# Nanobody variants against RNA polymerase subunit sigma-70

The target, RNA polymerase subunit sigma-70 from Bacillota (possibly a single domain): MRKVDKGVIKDEKSIIKDDLIAQLAIKGATQKFYISLVDDYVSLWQIKNNLIEDIEKRGVSVEYNNGGGQKGYKKNDSIAELNKTNAQMLKILSELGLRGADIKSCDIDDEL

The starting nanobody, numbered sequentially along the chain: QVQLVEYGGGSVQAGGYLRLSCVASGSISDLFFVGWYRQAPGKERELVASIIRDDTIYYADSVKGRFTISRDNAKNTVYLQMNSLKPEDTAVYYCAAYDSDSDSGFYWGQGTQVTVSS

The predicted pose of the binder on its target:
């Protein structure tokens, strides 16, 4: 049975991919290059969630040992990687033409 | 591999109706998306109507209330009922599908001409 483990995340990946493919279909952007970018986005989405989970488990500040027995605290490395991952996901959306600046308002103008 | 064949195109007068069929065959796994596009001379191809796996339906604003998309999964067939046809609906109509198998990309039919005369 697969419903209680990572199956929910797998189902969410399929939903996100399906939503992106549907948006590309509406735009007519159906070439395999666009599909490959969608796959990249979904992979980064999974990485993002794993980083969020790590931050939730370990917090934003983590203990470390410098090898000489001295303990300290540093930022959880997942915070920086999360920011990088999110930036790449936004860049992919831009390449797909799905950023907010590319959204046209539907004009109900003179034709009514 | 998936093959799509369109049927039902033709010529009608404005106000008339046509029904298009798109029959899918071959190695069908899970057709997530099936849709109808059209392309008039000198214009870009546009999505007219589509069905997604969970029966989510999309219509372009220009056809809402006049066109109806439906499917018969037992026959692997998607229909486009086109009512109240206008000369502006004149185009080559293409069936397209996306199989959820990640290697597939979009499949396209050869197209069927629809001509609406005034």

All structures here are computer models, and every effect on binding is predicted from them rather than measured.

## Phenylalanine 32 to proline, isoleucine 52 to valine, serine 104 to arginine

Is this nanobody variant an improvement or a regression over the parent sequence, the best design so far?

Neither; it is predicted to perform on par, so the parent stays. In a shifted pose, Pro32 in CDR1 rests against the target's Asp18 but loses phenylalanine's contact with Ile21. Val52 in CDR2 grazes the target's Ala22 as isoleucine did, and Arg104 in CDR3 gives up serine's faint contact with Lys32. These positions appear to have some latitude.

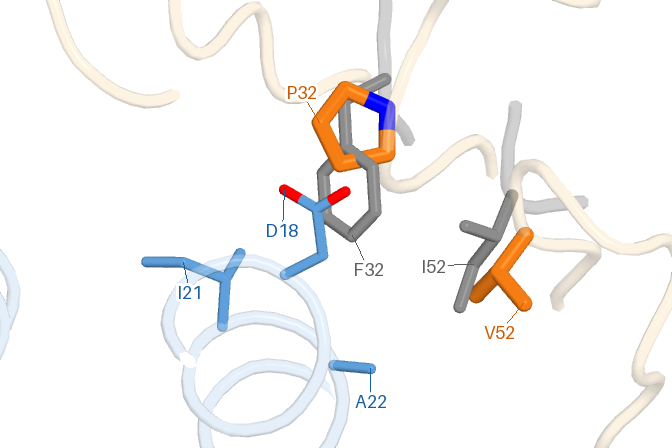
Phenylalanine 32 to proline and isoleucine 52 to valine near Asp18, Ile21 and Ala22, with old side chains gray, new ones orange and target residues blue. Each close-up shows one of several predicted models, with close polar atoms joined by dashes; the text follows the consensus of the predictions, so the two can differ.

## Tyrosine 98 to valine, serine 102 to glycine, serine 104 to tyrosine

Do these CDR3 mutations weaken or strengthen binding?

They weaken predicted binding greatly. Val98 still meets the target's Ile21, but Gly102 loses light contacts with Lys17 and Asp39, and Tyr104 brushes Ile35 instead of Lys32. The pose shifts, and the binder's Phe106 comes away from Ile21 and Ile35. Losing that hydrophobic packing may explain much of the cost.

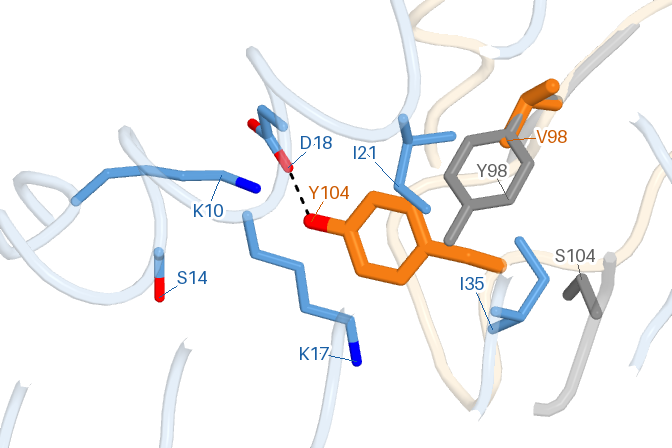
Serine 104 to tyrosine and tyrosine 98 to valine near the target's Lys17, Ile21 and Ile35, with the old binder laid onto the new pose.

## Tyrosine 98 to histidine, aspartate 103 to glutamate

Could you advise whether this pair weakens or strengthens the binder's grip?

It weakens the modelled grip. His98 leans on the target's Ile35, where tyrosine lay against Ile21, and Glu103 grazes Lys32 as aspartate did. The shifted pose adds contacts, including a backbone hydrogen bond from the binder's Phe106 to the target's Thr30. Even so, a smaller, more polar ring may cover this hydrophobic surface less well.

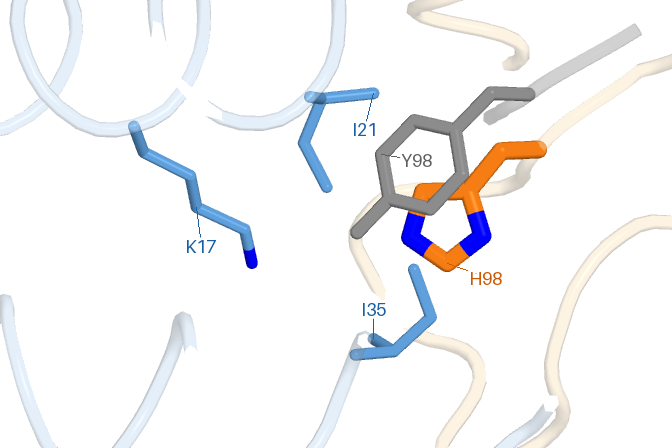
Tyrosine 98 to histidine beside the target's Lys17, Ile21 and Ile35.

## Tyrosine 58 to valine, phenylalanine 106 to histidine

Does binding get worse or better with this variant?

Worse, the prediction says. Val58 in CDR2 stays against the target's Ile26. Phe106 in CDR3 spanned the target's Ile21, Ala25, Thr30 and Ile35, whereas histidine reaches only Thr30, plausibly leaving nonpolar surface uncovered. As the pose shifts, the binder's Arg53 also switches its salt bridge from Asp18 to Asp19.

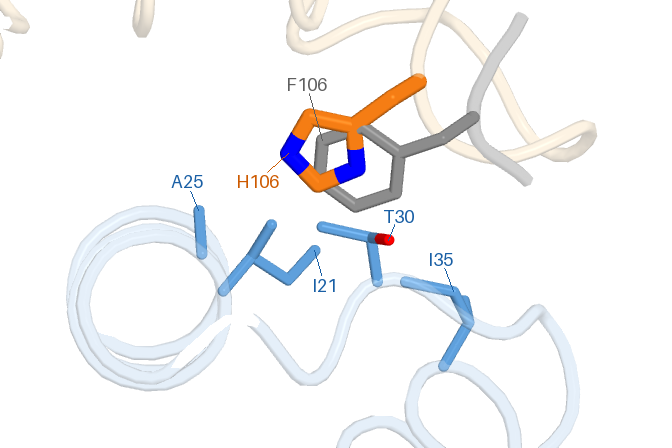
Phenylalanine 106 to histidine beside the target's Ile21, Ala25, Thr30 and Ile35.

## Phenylalanine 32 to tyrosine, phenylalanine 106 to glycine

Do these mutations hurt or help binding?

They are predicted to hurt badly. The variant cannot be placed reliably on the target, so its contacts are unknown. Glycine has no side chain to replace the ring that covered the target's Ile21, Ala25, Thr30 and Ile35, a likely cause, although the hydroxyl added at binder position 32 could contribute.

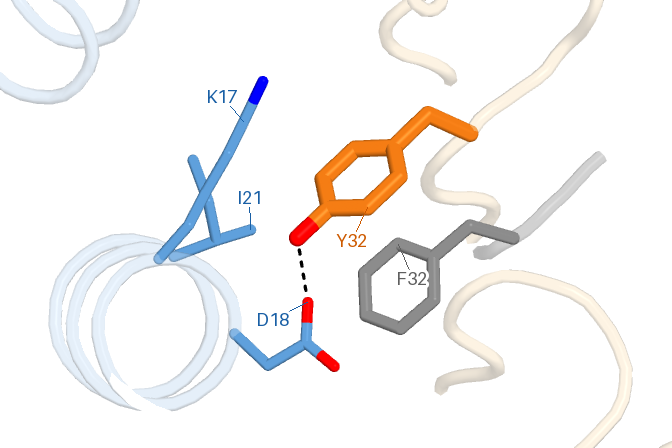
Phenylalanine 32 to tyrosine near the target's Lys17, Asp18 and Ile21.

## Phenylalanine 32 to tyrosine, phenylalanine 33 to isoleucine, tyrosine 58 to tryptophan

Is this variant an improvement or a regression?

A large predicted regression. Tyr32 only skims the target's Asp18 and leaves Ile21. Its CDR1 neighbour Ile33 meets Ile21 instead of Ala25, while Trp58 stays on Ile26 in a shifted pose. Alanine's small side chain leaves room for a flat ring, and branched isoleucine may fit that space poorly.

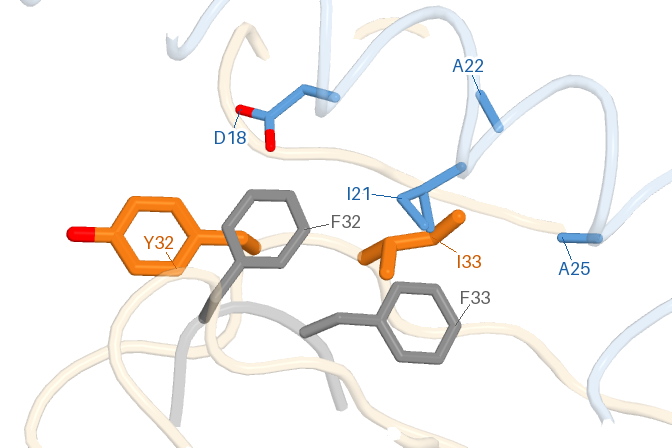
Phenylalanine 32 to tyrosine and phenylalanine 33 to isoleucine beside the target's Asp18, Ile21, Ala22 and Ala25.

## Isoleucine 52 to proline, tyrosine 98 to arginine

Does this pair weaken or strengthen binding?

It sharply weakens predicted binding, and no dependable pose emerges. Arginine puts a charge where tyrosine lay against the target's hydrophobic Ile21. Proline replaces a residue that only grazed Ala22, but it could distort the CDR2 backbone. Either might be responsible.

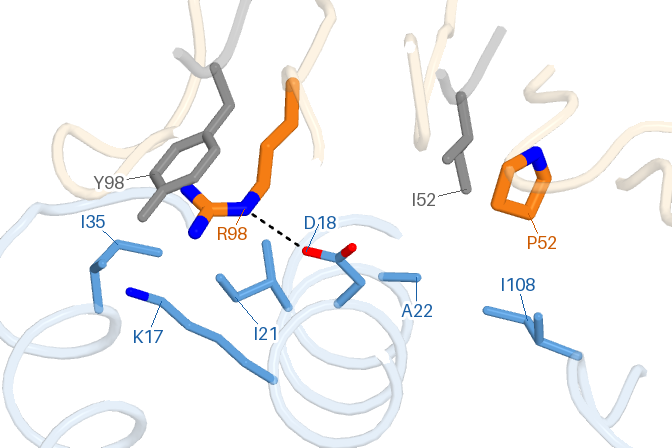
Tyrosine 98 to arginine and isoleucine 52 to proline near the target's Ile21, Ala22 and Ile35.

## Tyrosine 58 to phenylalanine, aspartate 101 to glycine

Could you say whether these mutations loosen or tighten the grip?

They tighten the predicted grip, and both are carried into a new parent sequence. Phe58 sits against the target's Ile26 just as tyrosine did, and position 101 in CDR3 has no stable contact before or after. The contacts do not explain the gain. Glycine might let the loop settle more comfortably, but neither mutation is tested alone.

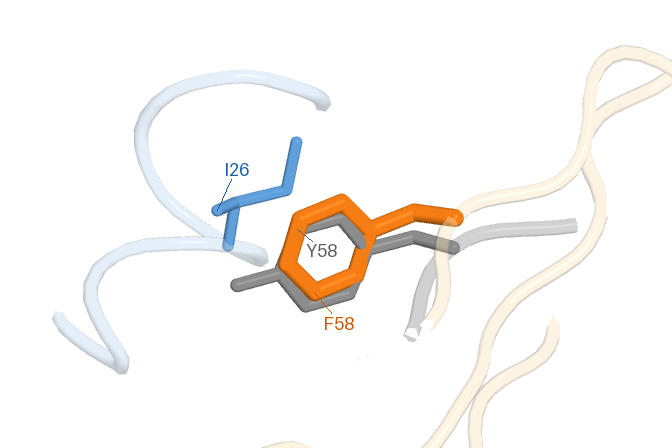
Tyrosine 58 to phenylalanine beside the target's Ile26.

## Aspartate 30 to serine, phenylalanine 58 to leucine, serine 100 to phenylalanine

Can you tell me whether binding gets worse or better here?

Much worse, by prediction. Ser30 in CDR1 loses the parent's salt bridge to the target's Lys10. Phe100 in CDR3 merely brushes Lys17 and Asp18, lacking the hydroxyl with which serine could bond to Asp18. Leu58 keeps Ile26 and also reaches the target's Cys106 and Ile108. The lost polar bonds may outweigh this and other new contacts.

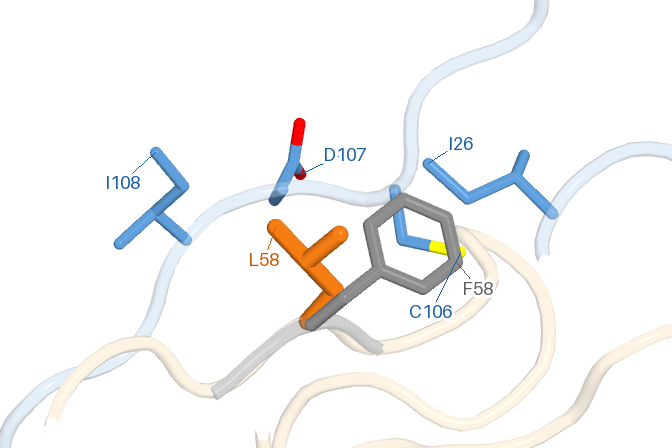
Phenylalanine 58 to leucine near the target's Ile26, Cys106 and Ile108, with the old binder laid onto the new pose.

## Arginine 53 to asparagine, serine 100 to tyrosine, phenylalanine 106 to tyrosine

Does this combination hurt or help?

It hurts modelled binding severely. Asn53 in CDR2 drops the salt bridges to the target's Asp5 and Asp18. Tyr100 keeps the hydrogen bond to Asp18 and lies against Lys17. Tyr106 trades packing on Ile21 for hydrogen bonds to the backbone of Ile21 and Ala25. The pose shifts and the binder's Phe58 leaves Ile26, suggesting that the new bonds come at the expense of hydrophobic fit.

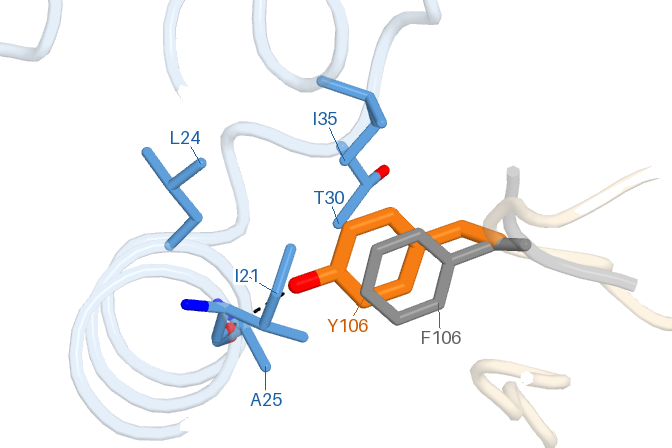
Phenylalanine 106 to tyrosine beside the target's Ile21, Ala25, Thr30 and Ile35.

## Arginine 53 to histidine, serine 104 to tryptophan

Is this variant an advance or a regression?

A predicted regression. His53 just reaches the target's Met1, giving up the salt bridges to Asp5 and Asp18 along with an unfavorable approach to Lys10. Trp104, for all its bulk, only grazes Lys32 as serine did. Neither ring seems to offer anything in return for what is lost.

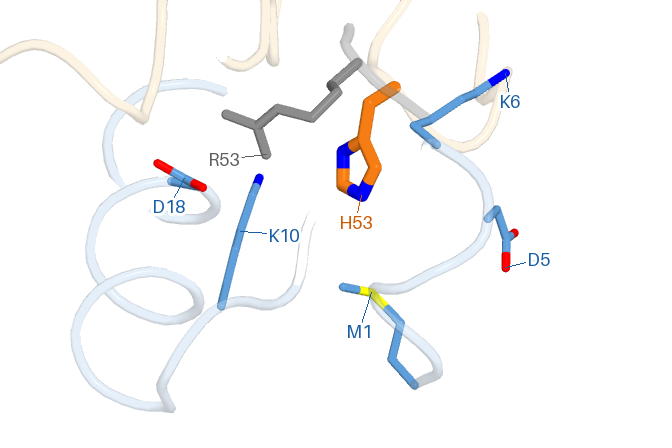
Arginine 53 to histidine near the target's Met1, Asp5, Lys10 and Asp18.

## Aspartate 54 to threonine, serine 104 to leucine, phenylalanine 106 to arginine

Do these mutations weaken or strengthen binding?

They greatly weaken computed binding, leaving no trustworthy pose. In the parent, Asp54 in CDR2 has no lasting target contact and Ser104 has only a faint one. Suspicion therefore falls on Arg106, whose charge is ill suited to the patch around the target's Ile21 and Ile35.

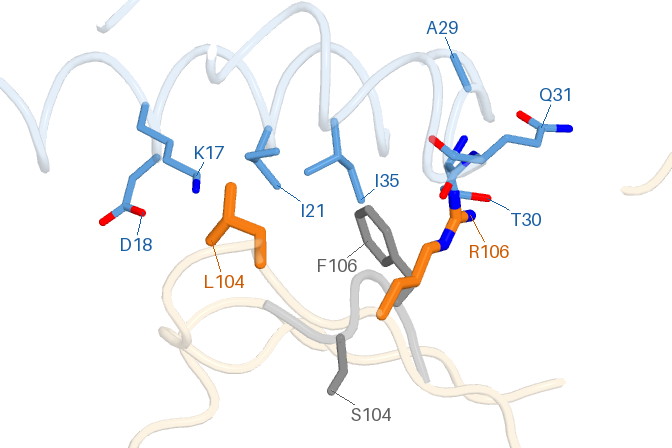
Phenylalanine 106 to arginine and serine 104 to leucine near the target's Ile21, Thr30 and Ile35, with the variant laid onto the earlier design's pose.

## Phenylalanine 32 to glutamine, phenylalanine 106 to valine

Could you advise whether this pair loosens or tightens the grip?

It loosens the predicted grip considerably, and the binder's placement is again uncertain. Glutamine removes the ring that rests on the target's Asp18 and Ala22 in the parent. Valine is hydrophobic but probably too short to span Ile21, Ala25, Thr30 and Ile35, so size may matter at binder position 106 too.

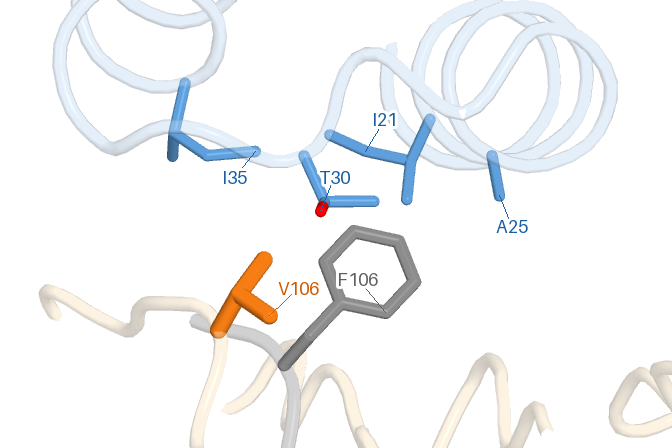
Phenylalanine 106 to valine beside the target's Ile21, Ala25, Thr30 and Ile35.

## Arginine 53 to serine, aspartate 99 to arginine, serine 104 to glutamate

Does binding get worse or better with this variant?

Better, the prediction says, and all three mutations enter the parent sequence. Ser53 gives up the salt bridges to the target's Asp5 and Asp18 but escapes the like charge of Lys10. Position 99 in CDR3 still has no stable contact, and Glu104 grazes Lys32.

The pose shifts: the binder's Phe33 gains the target's Ala22, and the backbones of Gly101 and Ser102 hydrogen-bond to Asp18 and Lys17, respectively. The binder's Asp30 loses Lys10, and Tyr98 loses Ile35. Better seating of CDR3 may explain the gain, though no single mutation can be credited. Arg53's salt bridges appear dispensable, so their loss alone is a doubtful explanation for the earlier setbacks.

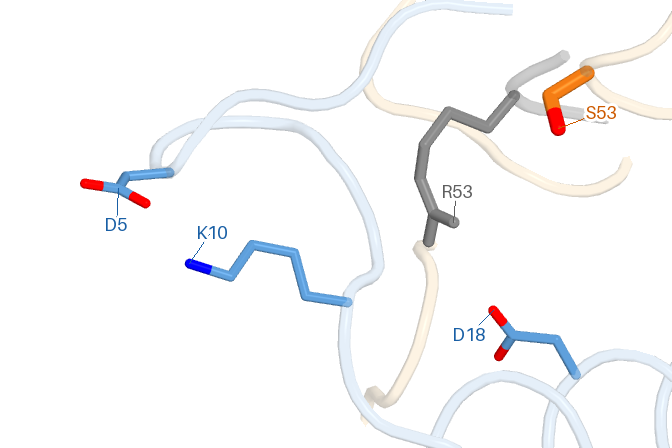
Arginine 53 to serine near the target's Asp5, Lys10 and Asp18.

## Phenylalanine 32 to tyrosine, phenylalanine 106 to lysine

Do these mutations hurt or help?

They hurt predicted binding. The nanobody adopts a different pose altogether. Tyr32 leaves the target's Asp18 and Ala22 for Leu44, Lys84, Thr85 and Gln88, hydrogen-bonding to Thr85. Lys106 abandons the hydrophobic patch for a hydrogen bond to Ser36 and a salt bridge to Asp40. These new partners apparently cannot replace the original site.

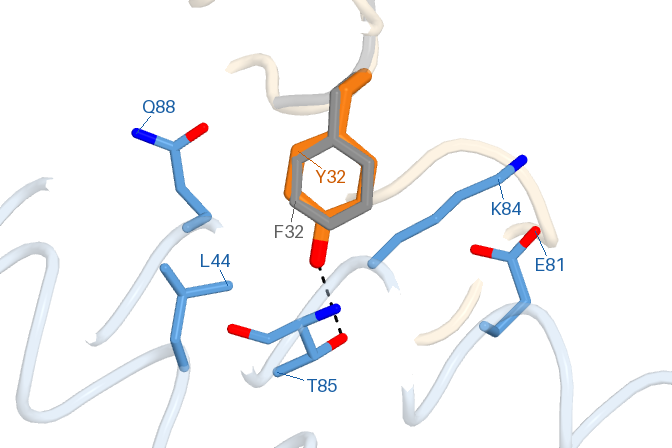
Phenylalanine 32 to tyrosine near the target's Leu44, Lys84, Thr85 and Gln88, with the old binder laid onto the new pose.

## Phenylalanine 33 to methionine, serine 102 to arginine, glycine 105 to serine

Is this variant an improvement or a regression over the parent sequence?

A steep predicted regression. Met33 keeps the target's Ala25 but loses Ala22, and Arg102 loses the backbone hydrogen bond to Lys17, perhaps because the two positive charges repel. Ser105 skims Ile35 as glycine did. The pose shifts, with both CDR1 and CDR3 apparently less well seated.

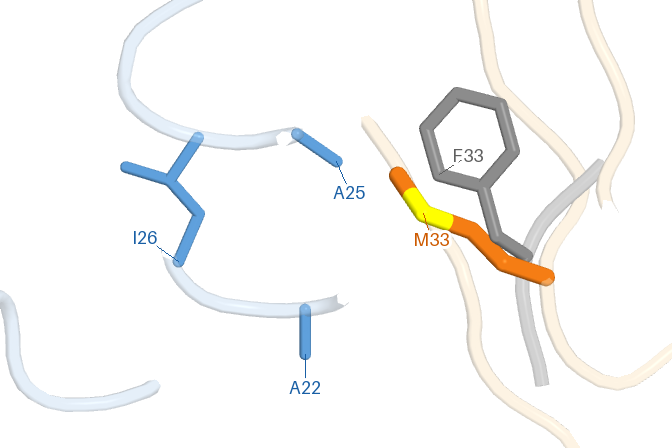
Phenylalanine 33 to methionine beside the target's Ala22, Ala25 and Ile26.

## Phenylalanine 32 to methionine, phenylalanine 33 to asparagine

Does this CDR1 pair weaken or strengthen binding?

It weakens modelled binding markedly. Met32 retains the target's Asp18 but not Ala22. Asn33 still meets Ala22 and Ala25, yet a small polar amide probably covers their methyl groups less well than a phenyl ring. Touching the same residues need not mean fitting them equally well.

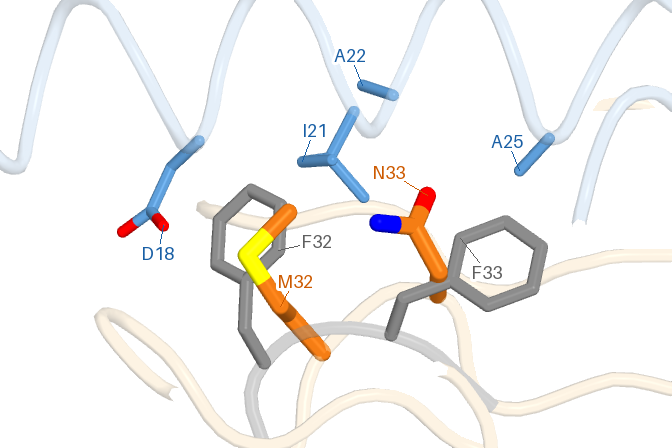
Phenylalanine 33 to asparagine and phenylalanine 32 to methionine near the target's Asp18, Ala22 and Ala25, with the old binder laid onto the new pose.

## Phenylalanine 58 to tyrosine, arginine 99 to glutamine

Could you say whether these mutations loosen or tighten the grip?

Neither; the predicted grip is essentially unchanged, and the parent stays. Tyr58 lies against the target's Ile26 as phenylalanine does, and Gln99, like arginine, finds no lasting partner. This suggests that either ring serves at binder position 58 and that the charge at 99 is not essential.

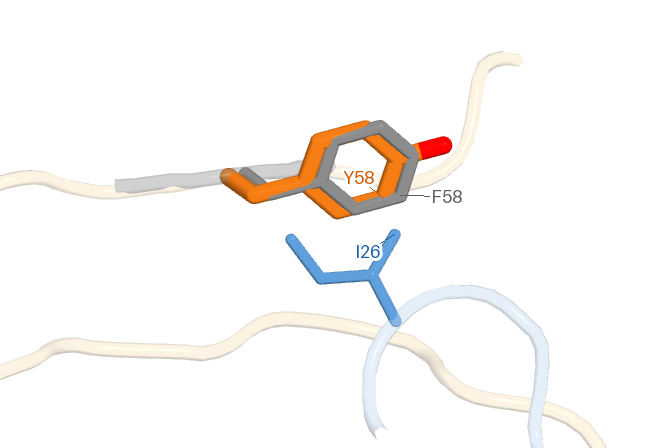
Phenylalanine 58 to tyrosine beside the target's Ile26.

## Phenylalanine 32 to leucine, phenylalanine 33 to methionine

Can you tell me whether binding gets worse or better here?

Far worse, by prediction. Leu32 keeps the target's Asp18 but exchanges Ala22 for Ile21, while Met33 holds only Ala25, so neither covers Ala22. Both replacements are hydrophobic, which suggests that ring shape matters. Since an earlier variant tolerated proline at 32, position 33 is the likelier source of the loss.

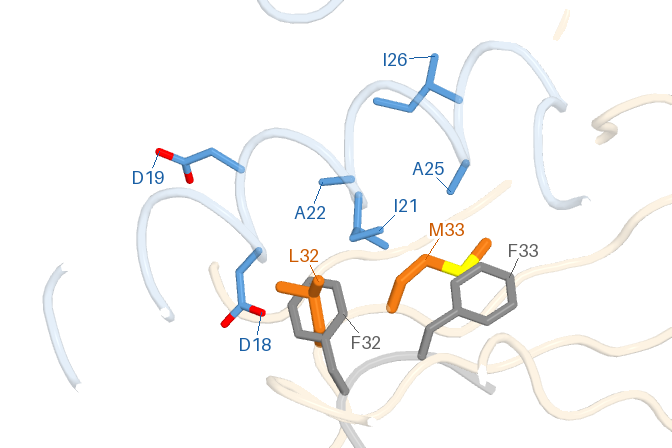
Phenylalanine 32 to leucine and phenylalanine 33 to methionine beside the target's Asp18, Ile21, Ala22 and Ala25.

## Which design comes out best?

The best design carries arginine 53 to serine, tyrosine 58 to phenylalanine, aspartate 99 to arginine, aspartate 101 to glycine and serine 104 to glutamate. It is predicted to bind better than the starting nanobody, with moderate confidence in the modelled interface.

Its sequence: QVQLVEYGGGSVQAGGYLRLSCVASGSISDLFFVGWYRQAPGKERELVASIISDDTIFYADSVKGRFTISRDNAKNTVYLQMNSLKPEDTAVYYCAAYRSGSDEGFYWGQGTQVTVSS

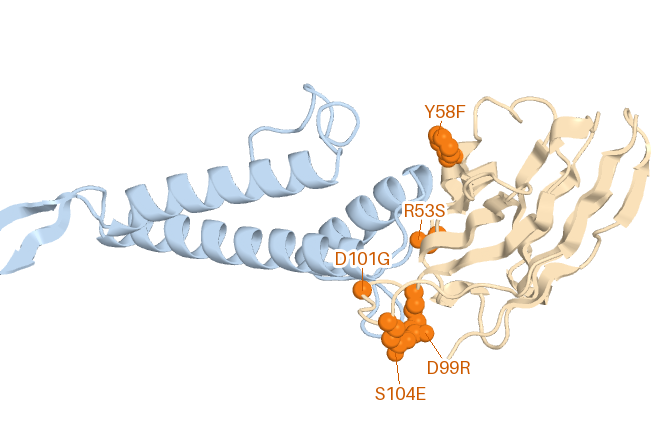
The whole final complex, with the target pale blue, the binder pale orange and side chains that differ from the start as orange spheres.

## What does this target want from a binder?

The predictions favor aromatic cover for the target's helical Ile21, Ala22, Ala25, Ile26 and Ile35 and the loop residue Thr30. The binder's Phe106 spans much of this surface, Phe33 covers the alanines and Tyr98 meets Ile21. Every variant replacing one of these three fares worse, though always alongside other mutations. Phenylalanine or tyrosine suits binder position 58, against Ile26, while Phe32 seems more negotiable. In the framework, Leu47 meets Ile26, Trp108 meets Thr30 and Tyr37 hydrogen-bonds to the backbone of Ala25; none is varied here.

At the polar edge, the models favor small CDR3 residues: the binder's Ser100 and Gly101 hydrogen-bond to the target's Asp18, Ser102 bonds to Lys17, and Asp103 forms a salt bridge with Lys17, albeit close to the like charge of Asp39.

The predictions argue against charged, smaller or more polar replacements at binder positions 33, 98 and 106, against bulky residues at 100 and 102, and against trading hydrophobic fit for extra polar contacts.